Side-chain swaps in an antibody Fv against a MADF domain-containing protein

The target is a MADF domain-containing protein from Obtectomera.

Target sequence: MDKEDSIRLIQLYGSFKMLWDSKDPDHLNKSKREDCWRKISKEMKLPIPELKKKLDSLTGSYRREKSKQRKSNITGSGKDSFI

Starting Fv, with heavy and light chains each numbered sequentially: VH: QVQLVQSGAEVKKPGSSVKVSCKASGGVYTYYIFGWVRQAPGQGLEWVGSVHDDNNKANYARKFQGRVTITADKSSNIAYMELTSLRFEDTAVYYCARILPGLGYLLGISPPTNFDVWGQGTTVTVSS VL: QSALTQPPSASGSPGQSVTISCTGTYNNIGKYDSVSWYQQHAGKVPKLMIFEVNIQFSGVPDRFSGSKSGNTASLTVSGLQAEDEADYYCSSYDSSLKEVVFGGGTKLTVL

Predicted complex (target, then binder):
């Protein structure tokens, strides 16, 4: 998966709020979550397990990079909508 | 591919109001953050505000606070911007744009400020 | 008056590199990695080029790169081409205002 495909995966994942926002009413709905992943898989033309694994890797890399940058003054994780 | 299509040009008198629409189509998405950005003739870009279509939570630039209302209709994928008490300096092209949530936003670390898809713009002319 | 300061103009010859600066404060550029850069050709809608300081948007050539140091972000265009002639705007979130703020724009001329 190249750089552009990684950006597309992040875009698609972000557009399905129930997959990542714990406050979404459907966040724990396994059937609806799987429907979202099927739509992402169809758009990416890649298997769901591969996409989930890649997203976990991207997320882990992002967190490690931000820890190294010492962005410790960032506080309200997941609670601040910003705009 | 997501497309944003805006309502047509408007000519308005000072003191009146304008409501611009922005329809999103061509995607499988269930969540949109719509931003509104304007550009006066020969001028730069200026953020007006944004709305999250899941809860209609809107945020406005202070310059427009009290004169602007931004809403979204999730069932139709249409966002609206209404600007009231129009002045000559409100003459501009008004763009709607989708805000792209990056990993920083998804993780609650940084703001979502990337306008990745833009509408064609709606020219609003305020003239006597 | 723009919250982010850009030079009004920049120029370079084909094949050269040009850097456009975008200076703000801690509350915007310094605090978060939320800087974006937009290209706007005359009469066209803006186009996202760079986001999160240094990430190239899909389809953007590698010769467009972004960085920041302290409260100043930079867009560098290497291998300058005629089609790069456009207006360029930076943007960032401002935590004090709780707004998106834009620079005033830079007109890039290719000589």
């Amino acid at each position: 998966m190249d750089k552009e495909d990684s950006i597309r995966l992040i875009q698609l994942y972000g557009s399905f709020k129930m997959l990542w926002d714990s406050k979404d009413p459907d966040h724990l709905n396994k059937s609806k979550r799987e429907d979202c992943w099927r739509k992402i898989s169809k758009e990416m033309k890649l298997p769901i397990p591969e996409l989930k694994k890649k997203l976990d890797s991207l997320t882990g890399s992002y967190r490690r990079e931000k820890s190294k940058q010492r962005k410790s003054n960032i506080t309200g994780s997941g609670k601040d909508s910003f705009i | 591919q997501v497309q944003l299509v805006q309502s047509g040009a408007e000519v308005k008198k000072p003191g009146s109001s304008v409501k611009v629409s922005c329809k999103a189509s061509g995607g499988v998405y269930t969540y949109y953050i719509f931003g509104w950005v304007r550009q006066a003739p020969g001028q730069g870009l200026e953020w007006v505000g944004s709305v999250h279509d899941d809860n209609n939570k809107a945020n406005y630039a202070r310059k427009f606070q009290g004169r602007v209302t931004i809403t979204a209709d999730k069932s139709s994928n249409i966002a609206y911007m209404e600007l009231t008490s129009l002045r000559f300096e409100d003459t501009a092209v008004y763009y709607c744009a989708r805000i792209l949530p990056g990993l920083g936003y998804l993780l609650g670390i940084s703001p979502p400020t990337n306008f990745d898809v833009w509408g064609q713009g709606t020219t609003v002319t305020v003239s006597s | 008056q723009s919250a982010l300061t850009q030079p009004p103009s920049a120029s370079g010859s084909p094949g050269q590199s040009v850097t456009i600066s975008c200076t703000g404060t801690y509350n915007n550029i310094g605090k978060y990695d939320s800087v974006s850069w937009y290209q706007q050709h005359a009469g066209k809608v803006p186009k996202l080029m760079i986001f999160e300081v240094n990430i190239q948007f899909s389809g953007v050539p590698d010769r467009f790169s972004g960085s920041k140091s302290g409260n100043t972000a930079s867009l560098t265009v290497s291998g300058l081409q005629a089609e790069d002639e456009a207006d360029y705007y930076c943007s960032s979130y401002d935590s004090s205002l709780k707004e998106v703020v834009f620079g005033g724009g830079t007109k890039l001329t290719v000589l």

All structures and binding outcomes here are predicted by a model, and none is measured at the bench.

1. Heavy L106->I is predicted to make a tighter binder than the starting design, and this mutant becomes the incumbent, the design on which the next swap is made. In CDR-H3, either side chain rests against target Y13, G14 and W20, so the contacts alone do not explain the gain. Isoleucine branches closer to the backbone than leucine, which may fit this largely aromatic patch better.

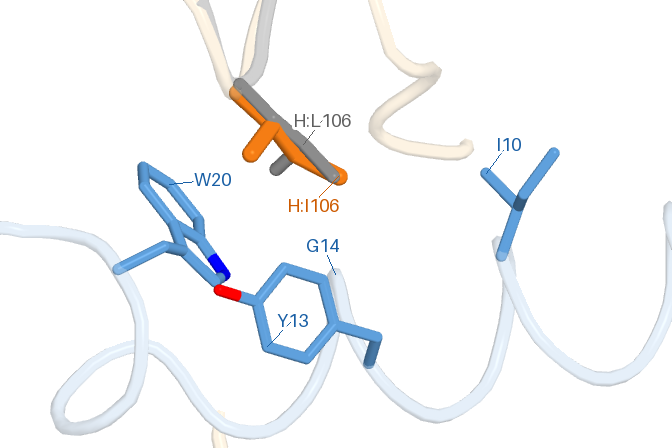
Heavy L106->I, with the old side chain in gray, the new one in orange, and target I10, Y13, G14 and W20 in blue. These views use one predicted model apiece and draw its polar contacts as dashes; the text goes by what most predictions agree on, which may be fewer bonds.

2. Grafting heavy V28->I and G104->R onto the incumbent loosens its predicted grip, and both swaps are dropped. In CDR-H1, valine touches target E43, while isoleucine also reaches L12, F16 and K39. In CDR-H3, glycine only grazes target Y62, whereas arginine lies against it and pairs with target E65. However, light D33 loses its salt bridge to target K66. New contacts can come at the expense of old ones, though neither swap can be blamed alone.

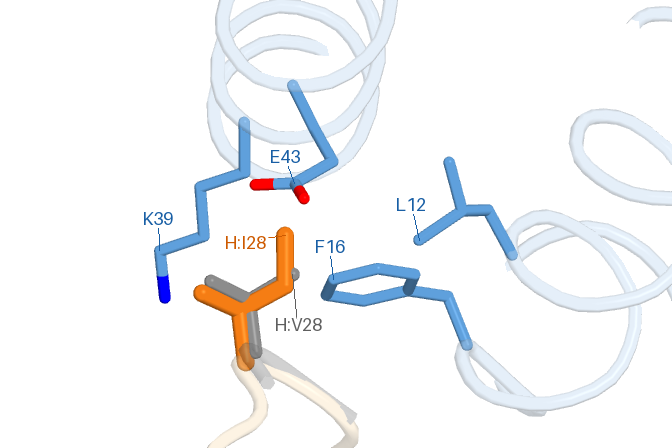
Heavy V28->I beside target L12, F16, K39 and E43.

3. For heavy G108->A, the computed call is about the same binding, so the incumbent stays. This CDR-H3 glycine brushes target K79, and alanine finds no lasting partner. A hydrogen bond appears between the heavy G104 backbone and target Y62, without evident benefit.

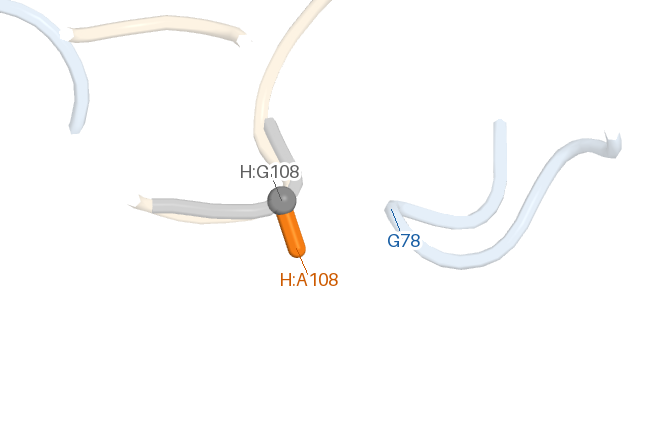
Heavy G108->A near target G78.

4. Heavy G102->Y with Y105->W is expected to bind neither tighter nor looser than the incumbent, and is not kept. Tyrosine at heavy 102 turns a glancing touch on target I10 into packing against I10 and Y62. Tryptophan at heavy 105 retains target W20 but gives up F82, which light Y32 also leaves. The gains and losses from these larger CDR-H3 rings may cancel.

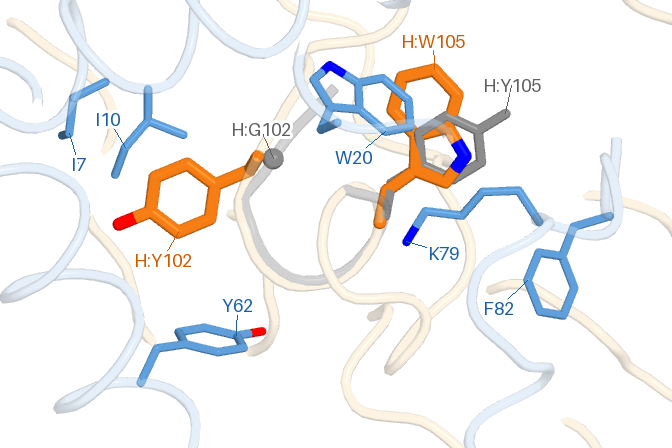
Heavy G102->Y and Y105->W among target I10, W20, Y62 and F82.

5. Putting heavy I109->Y into the incumbent improves its modelled grip, and the swap is carried forward. Isoleucine at this CDR-H3 position meets only target Y62, while tyrosine spans Y62, K66, S72 and N73. Next door, heavy G108 gains a backbone hydrogen bond with target I74. A ring with a polar tip plausibly suits this mixed aromatic and polar surface better than a purely aliphatic side chain.

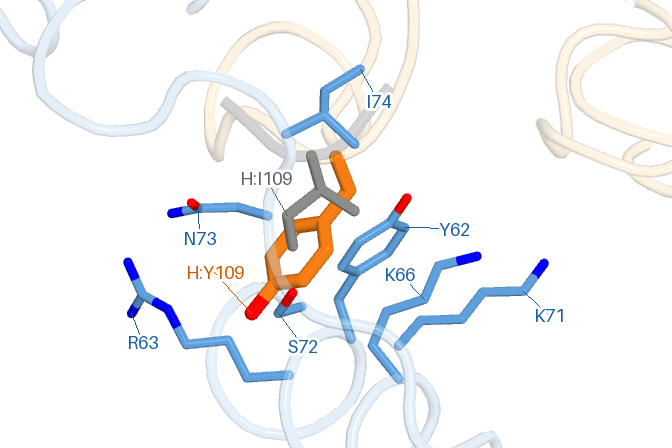
Heavy I109->Y with target Y62, K66, S72, N73 and I74.

6. With heavy T30->D, predicted binding is essentially unchanged, and the incumbent keeps threonine. Both residues sit against target F16 and make a backbone-to-backbone hydrogen bond with target S15. Aspartate lacks threonine's additional bond to the S15 backbone, which suggests that CDR-H1 can manage without that hydroxyl.

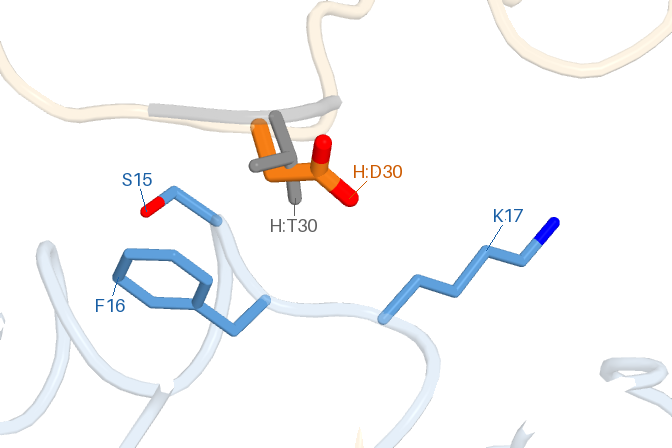
Heavy T30->D beside target S15, F16 and K17.

7. Heavy H52->Q makes the Fv neither tighter nor looser than the incumbent in the model, so it is set aside. The CDR-H2 histidine touches target S81 and hydrogen bonds to the backbone of I83. Glutamine bonds to target K17 instead, and heavy W47 and S50 lose their hold on target I83. One polar partner appears to substitute for another at no net gain.

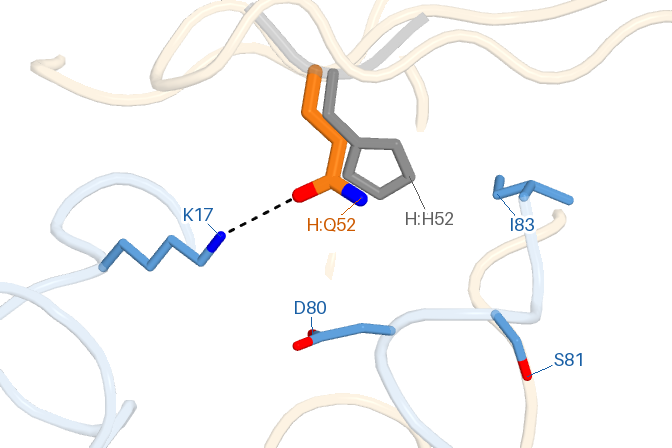
Heavy H52->Q with target K17, D80, S81 and I83.

8. Adding heavy G104->K and light V100->D to the incumbent weakens its predicted hold, and neither is retained. Lysine leans on target Y62, which glycine hardly reaches. In CDR-L3, valine's packing against target I83 nearly vanishes with aspartate. A charge beside that hydrophobic side chain is a plausible cost. So is a long cation at heavy 104, a feature shared with mutant 2, but the pair does not separate these explanations.

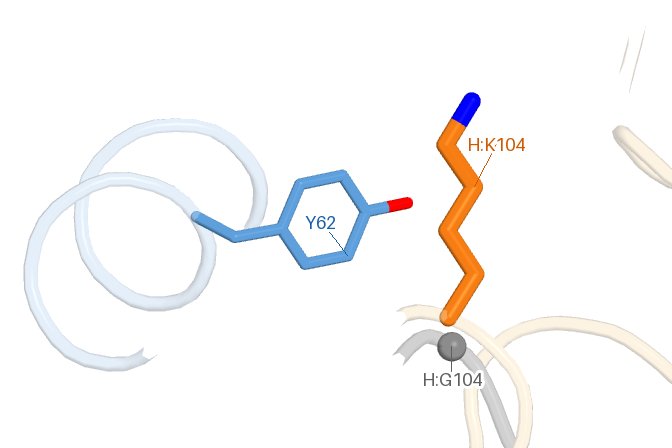
Heavy G104->K next to target Y62.

9. For heavy Y109->G, the computed call is weaker binding than the incumbent's, so tyrosine stays. Packing against target Y62, K66, S72 and N73 shrinks to a faint touch on N73, and heavy G108 loses its backbone bond to target I74. Glycine removes the side chain and probably makes the loop more flexible, and either effect could matter.

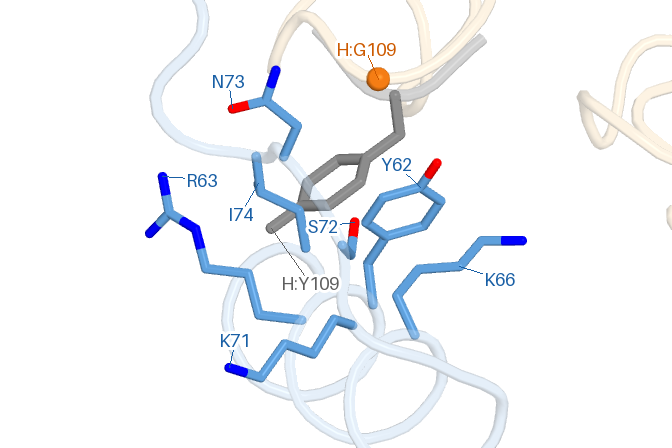
Heavy Y109->G with target Y62, K66, S72, N73 and I74.

10. Heavy L103->V is predicted to give a looser binder than the incumbent and is discarded. The CDR-H3 leucine nestles among target I10, L58 and Y62, whereas valine trades L58 for T59. Further along the loop, heavy G108 and Y109 lose contact with target I74 and S72, respectively. The smaller side chain may fill this hydrophobic site less completely and alter how the loop sits.

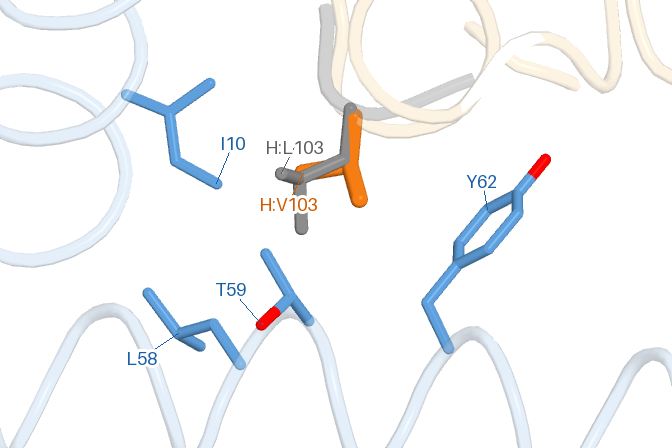
Heavy L103->V among target I10, L58, T59 and Y62.

11. Grafting heavy N59->Y onto the incumbent leaves its modelled grip much as it is, and asparagine remains. Both residues pack against target I83 from CDR-H2, but the hydrogen bond moves from the backbone of I83 to that of D80. Heavy H52 and K57 meanwhile let go of target S81. The ring seems to rearrange contacts along the target's tail without improving on them.

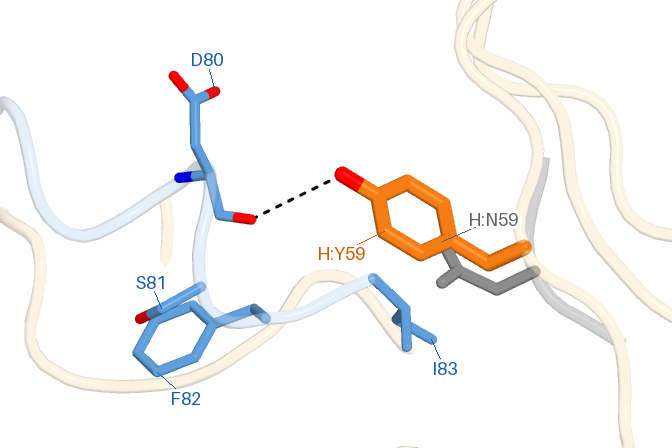
Heavy N59->Y beside target D80, S81, F82 and I83.

12. For heavy T30->V with P101->L, the prediction is improved binding, and this mutant becomes the incumbent. Valine keeps target F16 but gives up threonine's hydrogen bonds to S15. In CDR-H3, proline touches only target G14, while leucine covers Q11, G14 and S15 and bonds to Q11 through its backbone. Heavy Y29 and R98 also close in on target Q11. Replacing proline frees a backbone NH and lengthens the side chain's reach, an appealing explanation, although neither swap is tested alone.

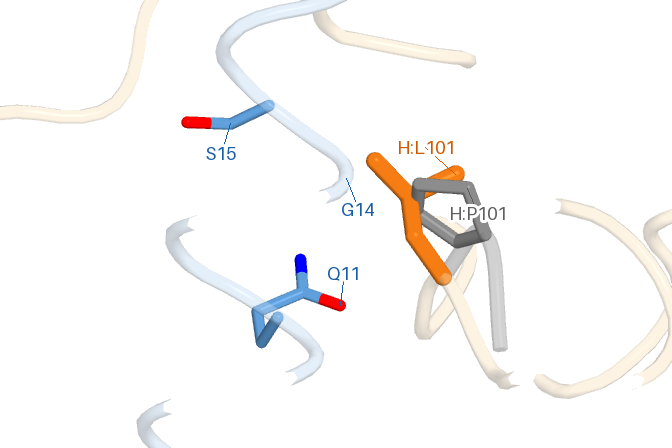
Heavy P101->L against target Q11, G14 and S15.

13. Heavy Y109->D is expected to leave the Fv neither tighter nor looser, and is not adopted. In the present incumbent, tyrosine lies against target Y62, R63 and K66. Aspartate still touches Y62, hydrogen bonds to it and forms a salt bridge with target R70. On this basic stretch, a complementary charge can apparently stand in for a ring's broad packing.

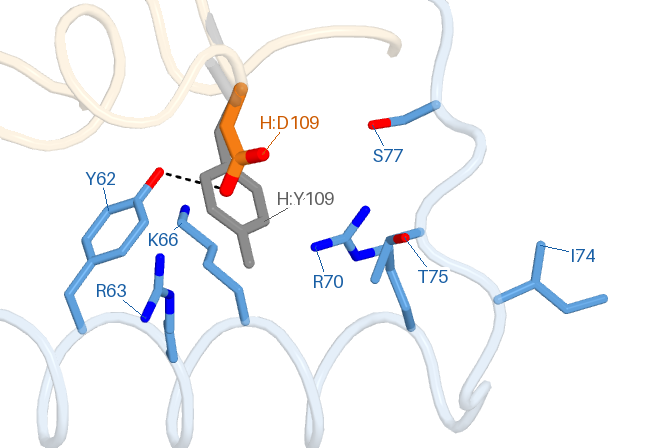
Heavy Y109->D with target Y62, R63, K66 and R70.

14. Introducing light K31->N leaves the incumbent's predicted grip about the same, so lysine is retained. Neither residue at this CDR-L1 position has a stable partner on the target, which probably explains why removing the charge matters little. Heavy L100 loses contact with target Q11 at no apparent cost.

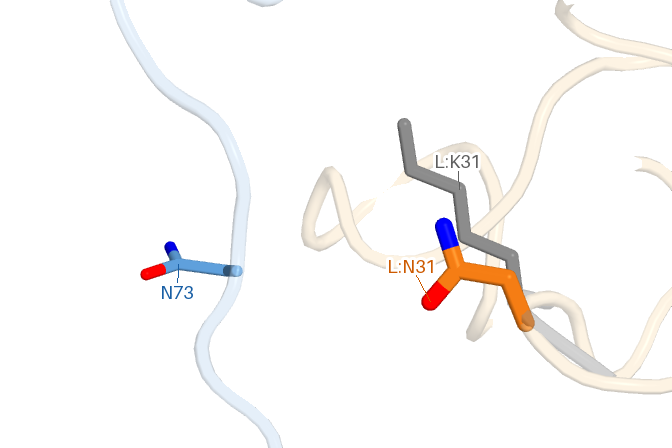
Light K31->N near target N73.

15. With light F57->T, computed binding is level with the incumbent's, and the swap is left behind. The CDR-L2 phenylalanine only skims target I7, and threonine makes no persistent contact. The salt bridge from light D62 to target K3 also disappears, suggesting that neither it nor the ring contributes much.

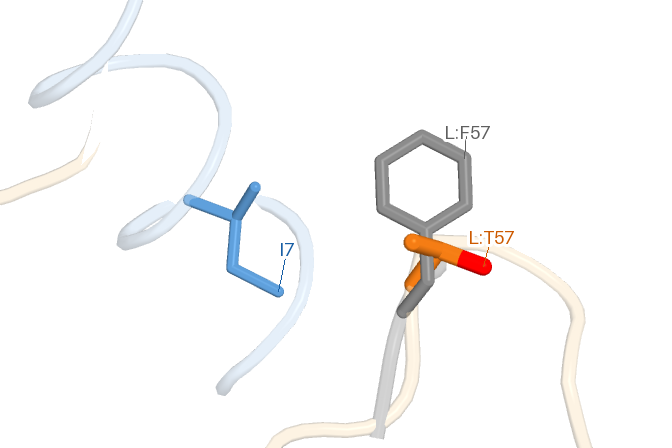
Light F57->T near target I7.

16. Heavy G102->R with L103->I gives a binder modelled as neither tighter nor looser, and the incumbent stands. Glycine grazes target I10, and arginine merely grazes I7 and I10. Isoleucine keeps target Y62 but loses leucine's I10 and L58, while the heavy I99 backbone gains a bond to target Q11. Losing L58 is therefore not always costly. Isoleucine may preserve bulk that valine lacks in mutant 10, or the accompanying swap may compensate.

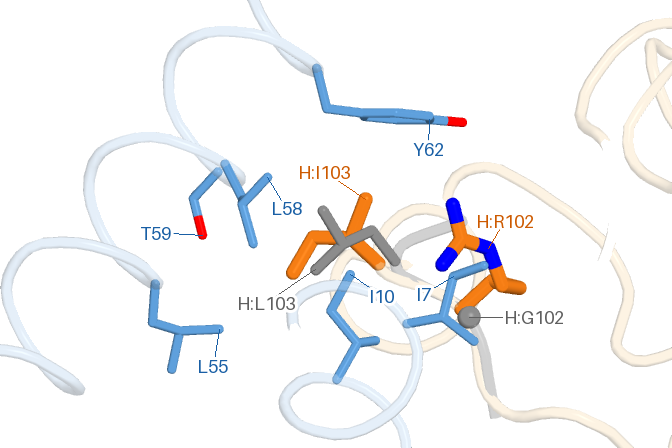
Heavy G102->R and L103->I among target I7, I10, L58 and Y62.

17. Grafting heavy L101->N and I106->V onto the incumbent loosens its predicted grip, and both are rejected. Asparagine preserves the backbone bond to target Q11 and the packing on Q11 and G14, but no longer covers S15. Valine holds target Y13 and W20 but loses G14. Both swaps withdraw nonpolar surface from the same target helix, a likely cause of the decline, though their separate shares are unknown.

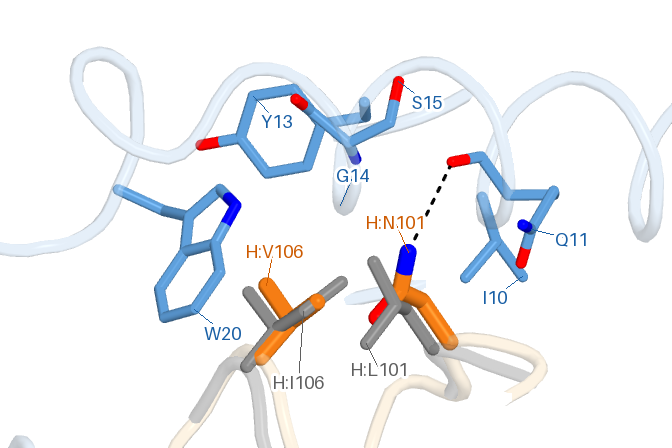
Heavy L101->N and I106->V with target Q11, Y13, G14, S15 and W20.

The best design overall is mutant 12, which carries heavy T30->V, P101->L, L106->I and I109->Y with the original light chain. It is predicted to bind far better than the starting Fv, and its interface is modelled with confidence.

Final sequence: VH: QVQLVQSGAEVKKPGSSVKVSCKASGGVYVYYIFGWVRQAPGQGLEWVGSVHDDNNKANYARKFQGRVTITADKSSNIAYMELTSLRFEDTAVYYCARILLGLGYILGYSPPTNFDVWGQGTTVTVSS VL: QSALTQPPSASGSPGQSVTISCTGTYNNIGKYDSVSWYQQHAGKVPKLMIFEVNIQFSGVPDRFSGSKSGNTASLTVSGLQAEDEADYYCSSYDSSLKEVVFGGGTKLTVL

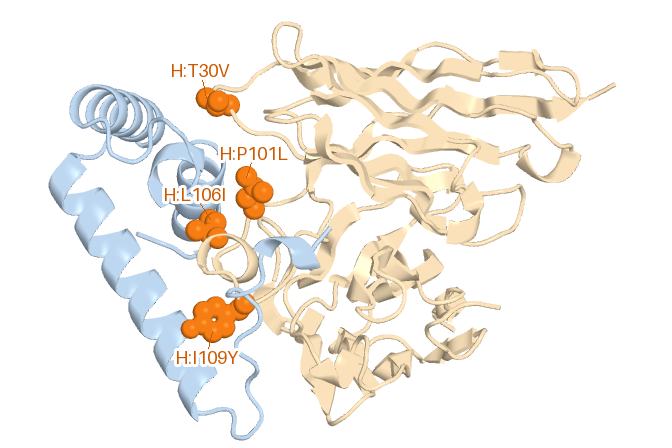
The whole final complex, with the target in pale blue, the Fv in pale orange, and side chains that differ from the start as orange spheres.

The predictions favor a binder whose CDR-H3 lays well-fitted hydrophobic side chains on the target's helices. Heavy 106 prefers isoleucine to leucine against target Y13, G14 and W20. Heavy 103 prefers leucine to valine among target I10, L58 and Y62. Leucine at heavy 101 covers target Q11, G14 and S15, although its support, like that for valine at heavy 30, comes only from paired swaps. Heavy 109 does best with a side chain that engages both target Y62 and nearby basic residues, through either tyrosine's packing or aspartate's charge.

Around this core, the favored model keeps heavy Y31 on target S15, K17 and W20, and the acidic heavy D54 and light D33 opposite target K17 and K66. Rings, including heavy W47, P111 and P112 and light Y32 and Y93, surround target F82 and I83.

The predictions argue against glycine at heavy 109 and valine at heavy 103. Less certainly, since the swaps come in pairs, they also disfavor a long cation at heavy 104, aspartate at light 100, and trimming nonpolar surface from heavy 101 and 106 together. They offer little reward for swaps at positions that scarcely reach the target, or for trading one hydrogen bond for another in CDR-H2.